Researcher: A phenylalanine on an exposed strand marks this site on a thioesterase from Alphaproteobacteria.

The target sequence is: MTTQPTQGHDGPYPTPIVVTGRSVLPEWIDYNGHMNVAYYGLAFDNAIDQMFDDHIGNGEAYVRAAAQGMFVLQSNMQFLQELRLGQVFSVSFQLIDHDTKRLHFWSEILLDGQVCATQEVLAMHVDLTTKRSAVFPDWLQRRLARLQADHATLARPERLGAKLGIRRGRAPS

The starting 68-residue minibinder is: SKFDVFDNPEDPNFDERFDEFLKEFFKEVGAKSLEEVKEAFLKYRKLPSFFFDNPEGGIELIKKELHS

Predicted complex (target, then binder):
């Protein structure tokens, strides 16, 4: 198990962490001019991978250098506003909770101050040499503790833990 | 099935079942070297819903990319 990080920093962390300058790519737009919903997932994944490398140190570079990484167990998304070709968006990241092996986090795609999509993720840390879930190395545990403390000042997302369902409480006519 | 671990996230044995799933996943995709395991992991972790909705198709895509 590594005793040193190769990426990221020890905090303080931006609250929330935000990746800016992301563009809606032509490949993401179908021939009818609509953004394919699968590409919302890719937009989240790409920004979160960058954020993990830049701030925490548990992203793609970590997988390659240490043979450890984060495996998504569950991802729940909501789609609130359409994105269009060439629009420049941001992705925010808020750590909700962690334990010795898991992260629970919330991300939003933001355009001009509007939330366009949300993603709630539960992920597990794995060691690729053993092919098993594994506790975080000490340096990562310390960073997650600091990150969770920094992000505890944020409001809990309104849509956290949302369930699918038919909403039957109709407004009065 | 070993791929149904994600159907019951509150299972008190979840970690053990996940570990078994992970070993079987790398075996099924034919990832033998650590570098192959890393590449399969990097590809799979981005498309987990695709894999679980179409496991045969997901395995074949990973094998193709891994051994091409």
């Amino acid at each position: 198990m590594t005793t040193q990080p190769t990426q990221g920093h020890d905090g303080p962390y931006p609250t929330p962490i935000v990746v800016t300058g992301r563009s809606v790519l032509p490949e993401w737009i179908d021939y009818n001019g609509h953004m394919n919903v699968a590409y919302y997932g890719l937009a989240f994944d790409n920004a979160i991978d960058q954020m993990f490398d830049d701030h925490i140190g548990n992203g793609e570079a970590y997988v390659r250098a240490a043979a450890q990484g984060m495996f998504v167990l569950q991802s729940n998304m909501q789609f609130l506003q359409e994105l269009r070709l060439g629009q420049v968006f941001s992705v925010s990241f808020q750590l909700i909770d962690h334990d010795t092996k898991r992260l629970h986090f919330w991300s939003e795609i933001l355009l001009d101050g509007q939330v366009c999509a949300t993603q709630e993720v539960l992920a597990m840390h794995v060691d690729l040499t053993t092919k098993r879930s594994a506790v975080f190395p000490d340096w990562l545990q310390r960073r997650l503790a600091r990150l969770q403390a920094d992000h505890a000042t944020l409001a809990r997302p309104e849509r956290l833990g949302a369930k699918l369902g038919i909403r039957r409480g109709r407004a009065p006519s | 099935s070993k791929f149904d671990v994600f159907d019951n996230p509150e299972d008190p044995n979840f970690d053990e079942r996940f570990d078994e799933f992970l070993k079987e996943f790398f075996k099924e995709v034919g990832a033998k070297s650590l570098e192959e395991v890393k590449e399969a992991f990097l590809k799979y972790r981005k498309l987990p819903s695709f894999f679980f909705d179409n496991p045969e198709g997901g395995i074949e895509l990973i094998k193709k990319e891994l051994h091409s």

Modeller: All structures and binding effects here are computed, not measured. The binder's second helix lies against target Phe71, Leu73 and the stretch from Met124 to Ser133. Its third helix runs past target Leu128, Val63 and Arg64 toward Asp49. Each mutant is made from, and compared with, the template, meaning the best binder so far.

Researcher: What do the binder changes D19T, F26W and E39M do?

Modeller: They are predicted to be very harmful. Binder Asp19 forms a salt bridge with target Arg132 and hydrogen-bonds to Ser133, whereas threonine hardly reaches either. E39M removes the salt bridge to target Arg64. These losses probably outweigh the tryptophan's new hydrogen bond to the target's Lys131 backbone.

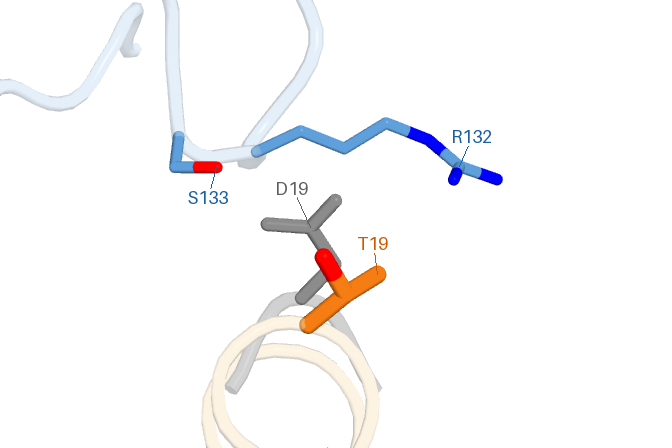
D19T beside Arg132 and Ser133, with the old side chain gray, the new one orange and target residues blue. In every panel, a dashed line is a polar contact in that particular model; the description keeps to bonds found in a majority of the models.

Researcher: And D15R, D19Q and V37R?

Modeller: This mutant is expected to reduce affinity. Binder Asp15 and Asp19 give up their salt bridges to target Lys101, Arg102 and Arg132, although glutamine still hydrogen-bonds to Arg132. Binder Arg37 lands near target Lys131, and the binder shifts. Added positive charge seems ill suited to this basic surface.

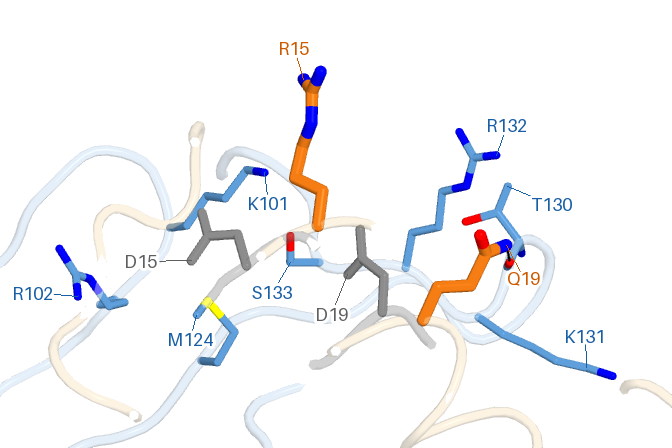
D19Q and D15R near target Lys101, Arg102 and Arg132.

Researcher: How about F14Y, F21N and V37L?

Modeller: The combination is predicted to be harmful. Binder Tyr14 keeps target Met124 but loses Leu73, and the small, polar Asn21 leaves target Phe71. Leucine adds contact with target Lys131, apparently too little to replace the lost hydrophobic packing.

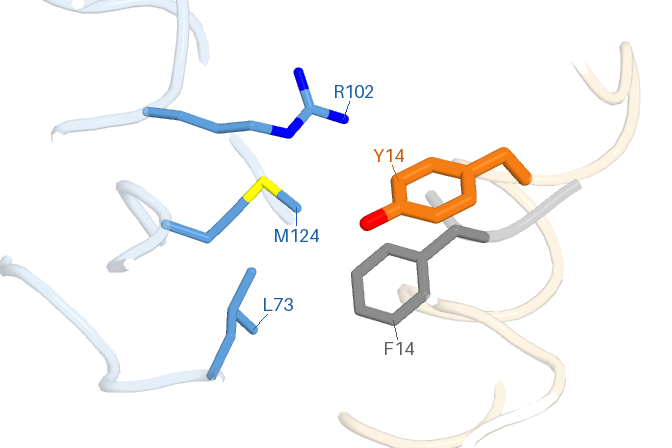
F14Y with target Leu73, Arg102 and Met124.

Researcher: What follows from F26S, L34I and R45Q?

Modeller: They are expected to reduce affinity sharply. In the template, Phe26 and Leu34 rest against target Leu128, while binder Arg45 pairs with target Asp49. The mutant cannot be placed reliably, so lost packing and charge pairing are only a plausible explanation.

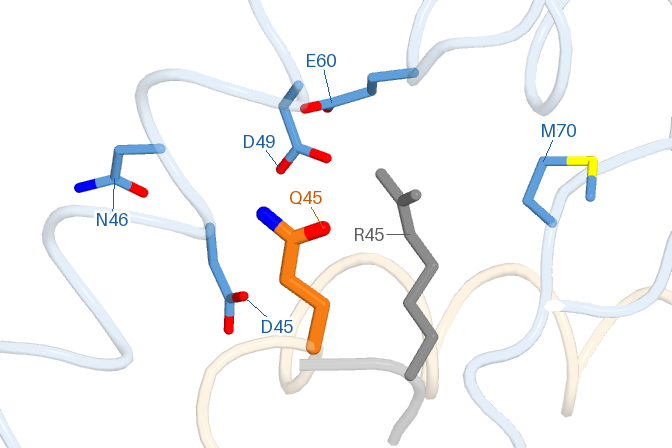
R45Q laid onto the template's pose, near target Asp45 and Asp49.

Researcher: What about D15P, K23Y and K46H?

Modeller: These are predicted to be strongly harmful. Proline touches target Lys101 and Arg102 but cannot form the aspartate's salt bridges. Histidine trades a salt bridge with target Asp49 for a hydrogen bond, and tyrosine only grazes target Lys131. Weaker charge pairing may be responsible.

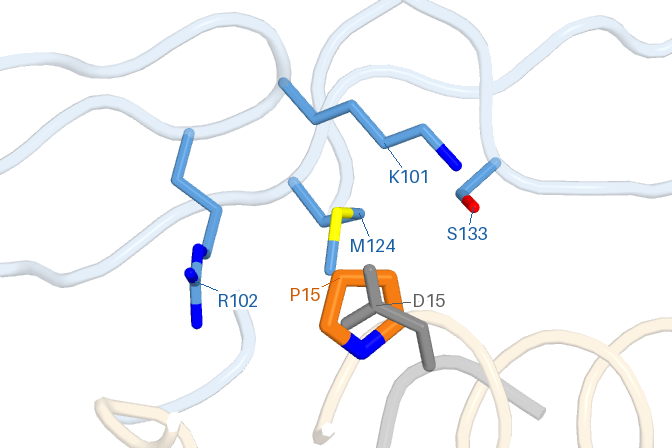
D15P beside target Lys101, Arg102 and Met124.

Researcher: And F14L, F18R and D19K?

Modeller: A large reduction in affinity is expected. Binder Phe18 normally nestles among target Phe71, Leu73, Met124 and Val126. No trustworthy arrangement emerges for the mutant, but arginine would presumably bury a charge there, while lysine would face target Arg132.

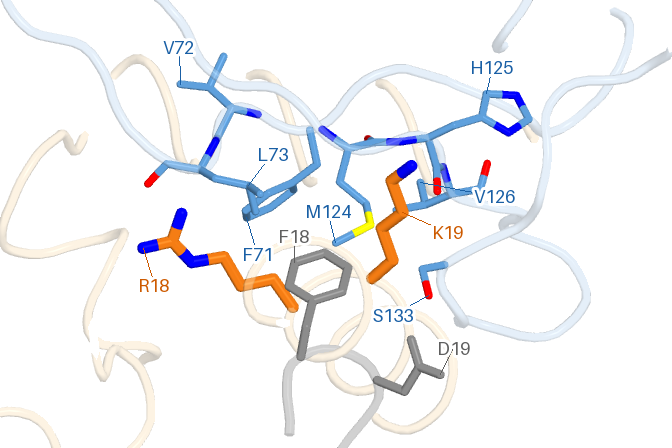
F18R and D19K laid onto the template's pose, near target Phe71, Met124 and Ser133.

Researcher: How do F21W and P48Y fare?

Modeller: The pair is predicted to be helpful and becomes the template. Binder Pro48 touches only target Val72; tyrosine also reaches Asp45 and Ser75 and hydrogen-bonds to Gln119. Tryptophan keeps the contact with target Phe71. The tyrosine's longer reach is a plausible contributor, though neither change appears alone.

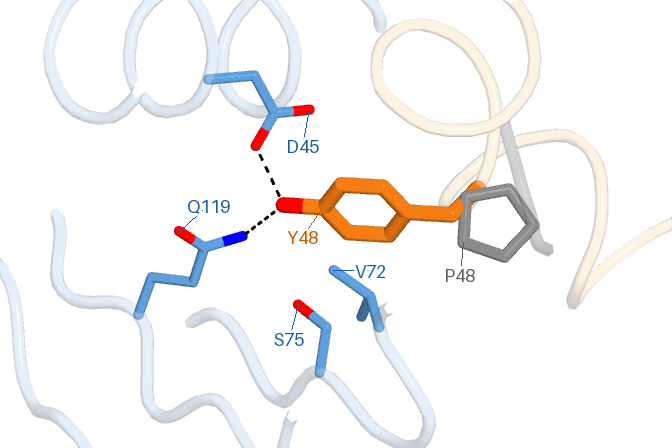
P48Y among target Asp45, Val72, Ser75 and Gln119.

Researcher: What do L22Y, K38R and Y48R do?

Modeller: They are expected to reduce affinity greatly. Binder Arg48 gains salt bridges to target Asp45 and Asp49 but gives up Ser75 and Gln119. Binder Arg38 loses target Ala67 and the hydrogen bond to Arg64's backbone, while binder Tyr22 keeps leucine's partners. New salt bridges apparently cannot compensate for a poorer fit.

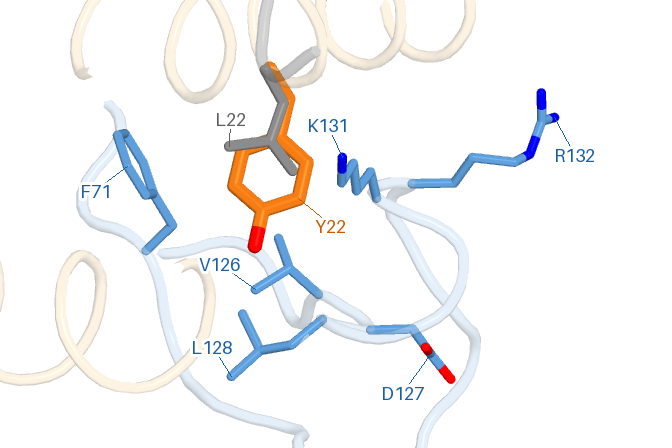
L22Y with target Phe71, Val126, Lys131 and Arg132.

Researcher: And V37T, F41L and Y44F?

Modeller: This set is expected to enhance affinity, and it carries forward. Binder Leu41 keeps target Val63, Gly69, Phe71 and Leu128 while releasing Met70 and Val126. Binder Phe44 packs against target Val72 instead of hydrogen-bonding to its backbone, and threonine adds target Lys131. Binder Phe25 now meets target Phe71, so the helices may settle more snugly around that ring.

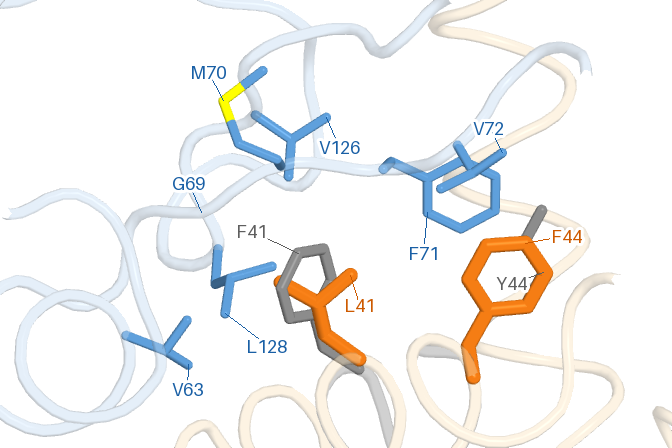
F41L and Y44F near target Val63, Phe71 and Val72.

Researcher: How about F14L, F18Y and L34F?

Modeller: That mutant is predicted to be very harmful. Binder Leu14 loses target Leu73 and Met124, and binder Tyr18 loses target Phe71, Val126 and Ser133. L34F leaves its partners unchanged. Leucine may be too short, and tyrosine's hydroxyl awkward in this nonpolar patch.

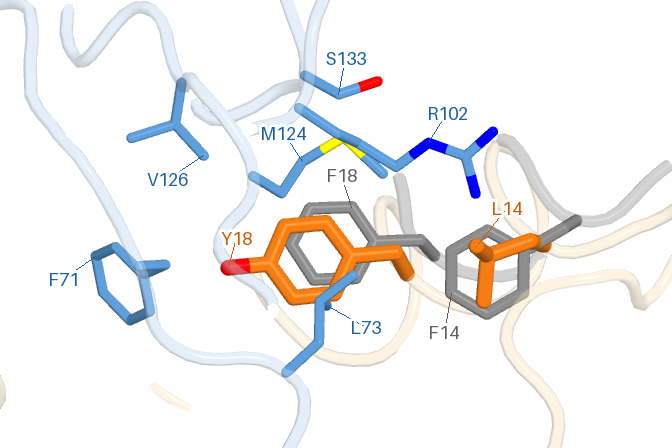
F18Y and F14L beside target Phe71, Leu73 and Met124.

Researcher: What happens with P9L, W21F and K43L?

Modeller: Together they are predicted to be helpful, and all enter the template. In a binder loop, Leu9 reaches target Gln74, where proline has no lasting contact. Binder position 21 returns to phenylalanine, still against target Phe71. Binder position 43 has no stable partner either way, so contacts cannot explain any contribution it makes.

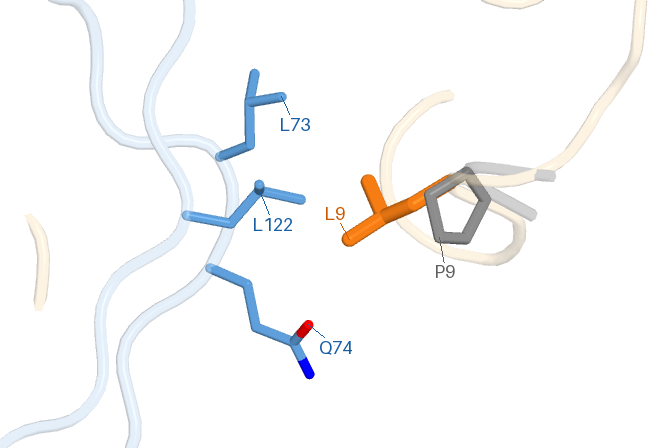
P9L near target Leu73, Gln74 and Leu122.

Researcher: And D15R, L22F and L41Y?

Modeller: Affinity is expected to be much reduced. Arginine replaces binder Asp15's salt bridges with a like charge beside target Lys101, a likely penalty. Binder Tyr41 hydrogen-bonds to the target's Met70 backbone but loses Phe71, while binder Phe22 exchanges target Arg132 for Leu128.

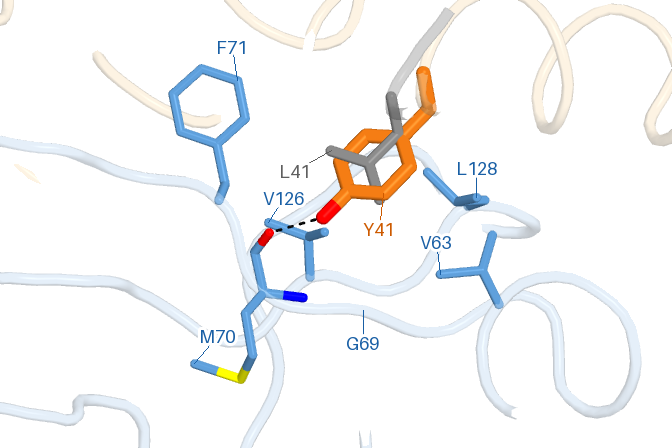
L41Y among target Val63, Met70, Phe71 and Leu128.

Researcher: What about L22F with L34K and R45N?

Modeller: This is predicted to be harmless, with no clear gain, so the template stays. Binder Phe22 keeps leucine's partners and adds target Leu128. Binder Lys34 loses most of its packing, and Asn45 lacks arginine's salt bridges to target Asp45 and Asp49. Either those contacts matter little or the phenylalanine offsets their loss.

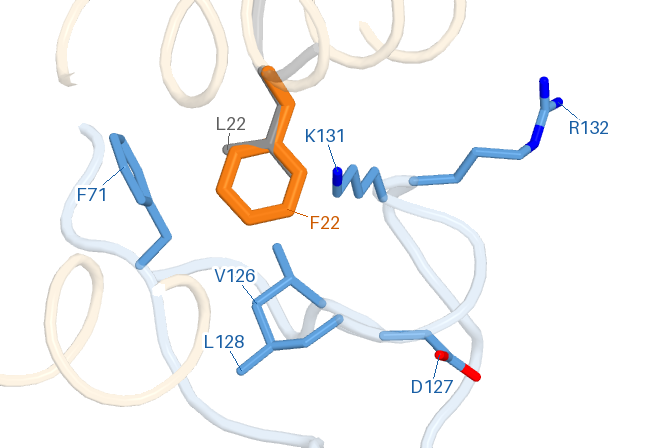
L22F with target Phe71, Val126 and Leu128.

Researcher: How do D15H, F25W and Y48H fare?

Modeller: They are predicted to be harmful. Binder His15 touches target Met124 but abandons the salt bridges to Lys101 and Arg102. Binder His48 hydrogen-bonds to target Ser75 instead of Gln119, and tryptophan stays on target Phe71. The lost polar links are a likely cause.

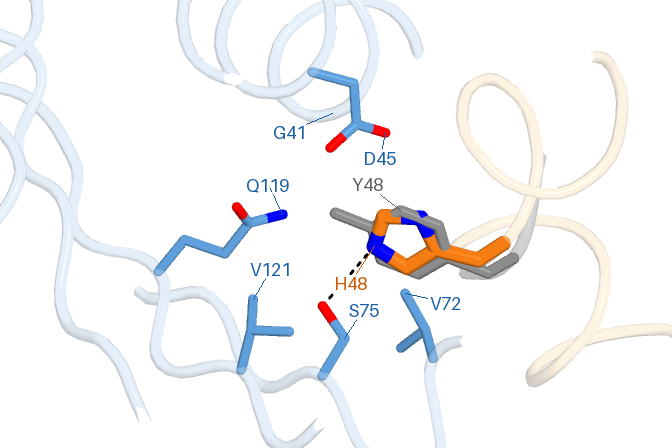
Y48H beside target Val72, Ser75 and Gln119.

Researcher: And F21Q, Y48F and F52Y?

Modeller: These changes are expected to reduce affinity severely. Glutamine leaves target Phe71, and binder Phe48 lacks the hydroxyl that bonds to target Gln119. Binder Tyr52 loses target Val72 and only brushes Leu73. Both packing and hydrogen bonding may account for the drop.

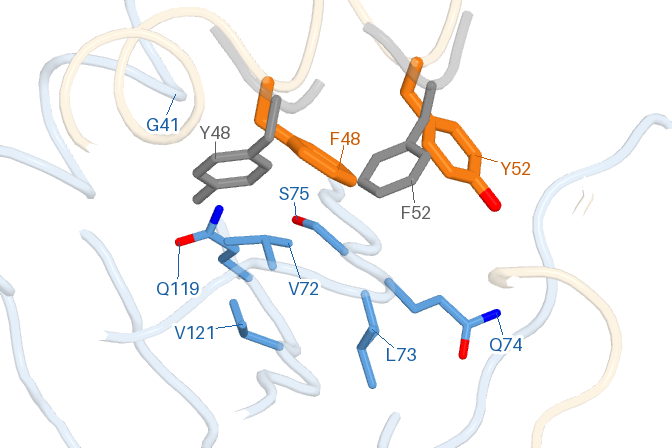
Y48F and F52Y near target Val72, Leu73 and Gln119.

Researcher: What do F26W, A31V and K38Y do?

Modeller: The set is predicted to be highly harmful. Tryptophan again bonds to the target's Lys131 backbone, but here loses Leu128. Tyrosine gives up target Ala67 and the Arg64 backbone hydrogen bond, while valine, like alanine, scarcely meets the target. The bulkier rings may fit poorly.

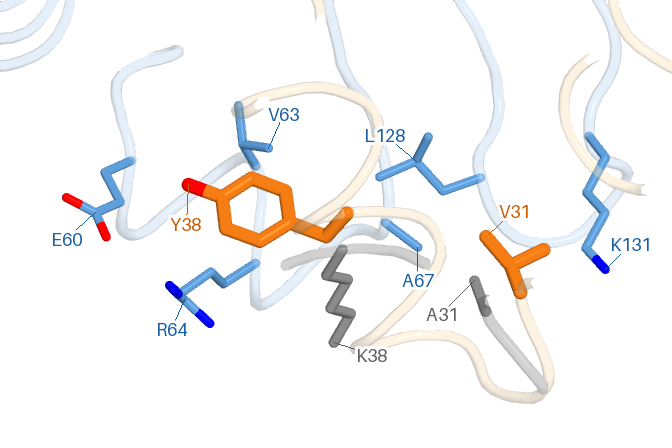
K38Y and A31V with target Arg64, Ala67 and Lys131.

Researcher: How about L41I, R45P and Y48P?

Modeller: A steep reduction in affinity is expected. Binder Pro48 loses target Val72, Ser75 and Gln119, binder Pro45 forms no salt bridges, and isoleucine loses target Gly69. Proline lacks a backbone amide hydrogen, so these prolines may also distort the helix.

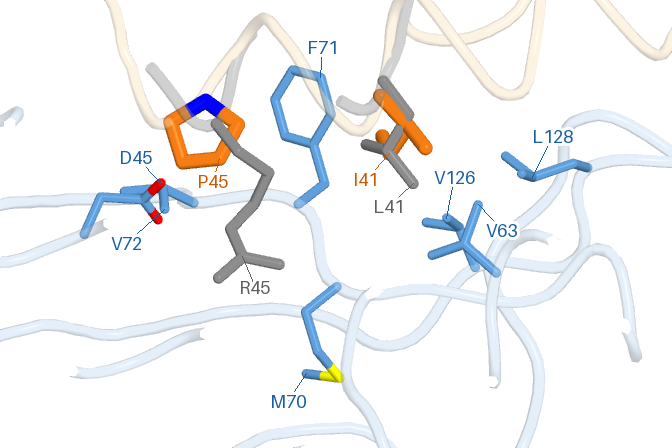
L41I and R45P near target Asp45, Val63 and Phe71.

Researcher: Which design comes out best overall?

Modeller: The template carrying P9L, V37T, F41L, K43L, Y44F and P48Y. Together these are expected to enhance affinity greatly over the start, and the interface is modelled with confidence.

Its sequence is: SKFDVFDNLEDPNFDERFDEFLKEFFKEVGAKSLEETKEALLLFRKLYSFFFDNPEGGIELIKKELHS

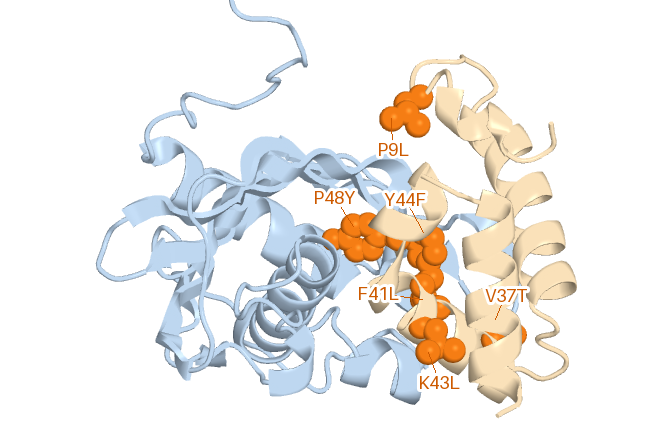
The final complex, with the target pale blue, the binder pale orange and side chains differing from the start as orange spheres.

Researcher: What does this target want from a binder?

Modeller: Because the changes come in groups, individual preferences are inferences. The predictions favor hydrophobic cover over target Phe71, Leu73, Met124 and Leu128, supplied by binder phenylalanines at 14, 18, 21, 25, 26 and 44 and leucines at 22 and 41. Tryptophan at 21 and phenylalanine at 22 appear tolerable.

Around that core, they favor binder Asp15 and Asp19 facing target Lys101, Arg102 and Arg132, binder Lys38 against the target's Arg64 backbone, binder Tyr48 reaching target Gln119, and perhaps binder Leu9 on target Gln74. On the binder, they disfavor neutral or positive residues at 15 and 19, polar replacements at 14, 18 and 21, bulkier side chains at 38, and added prolines in the helices.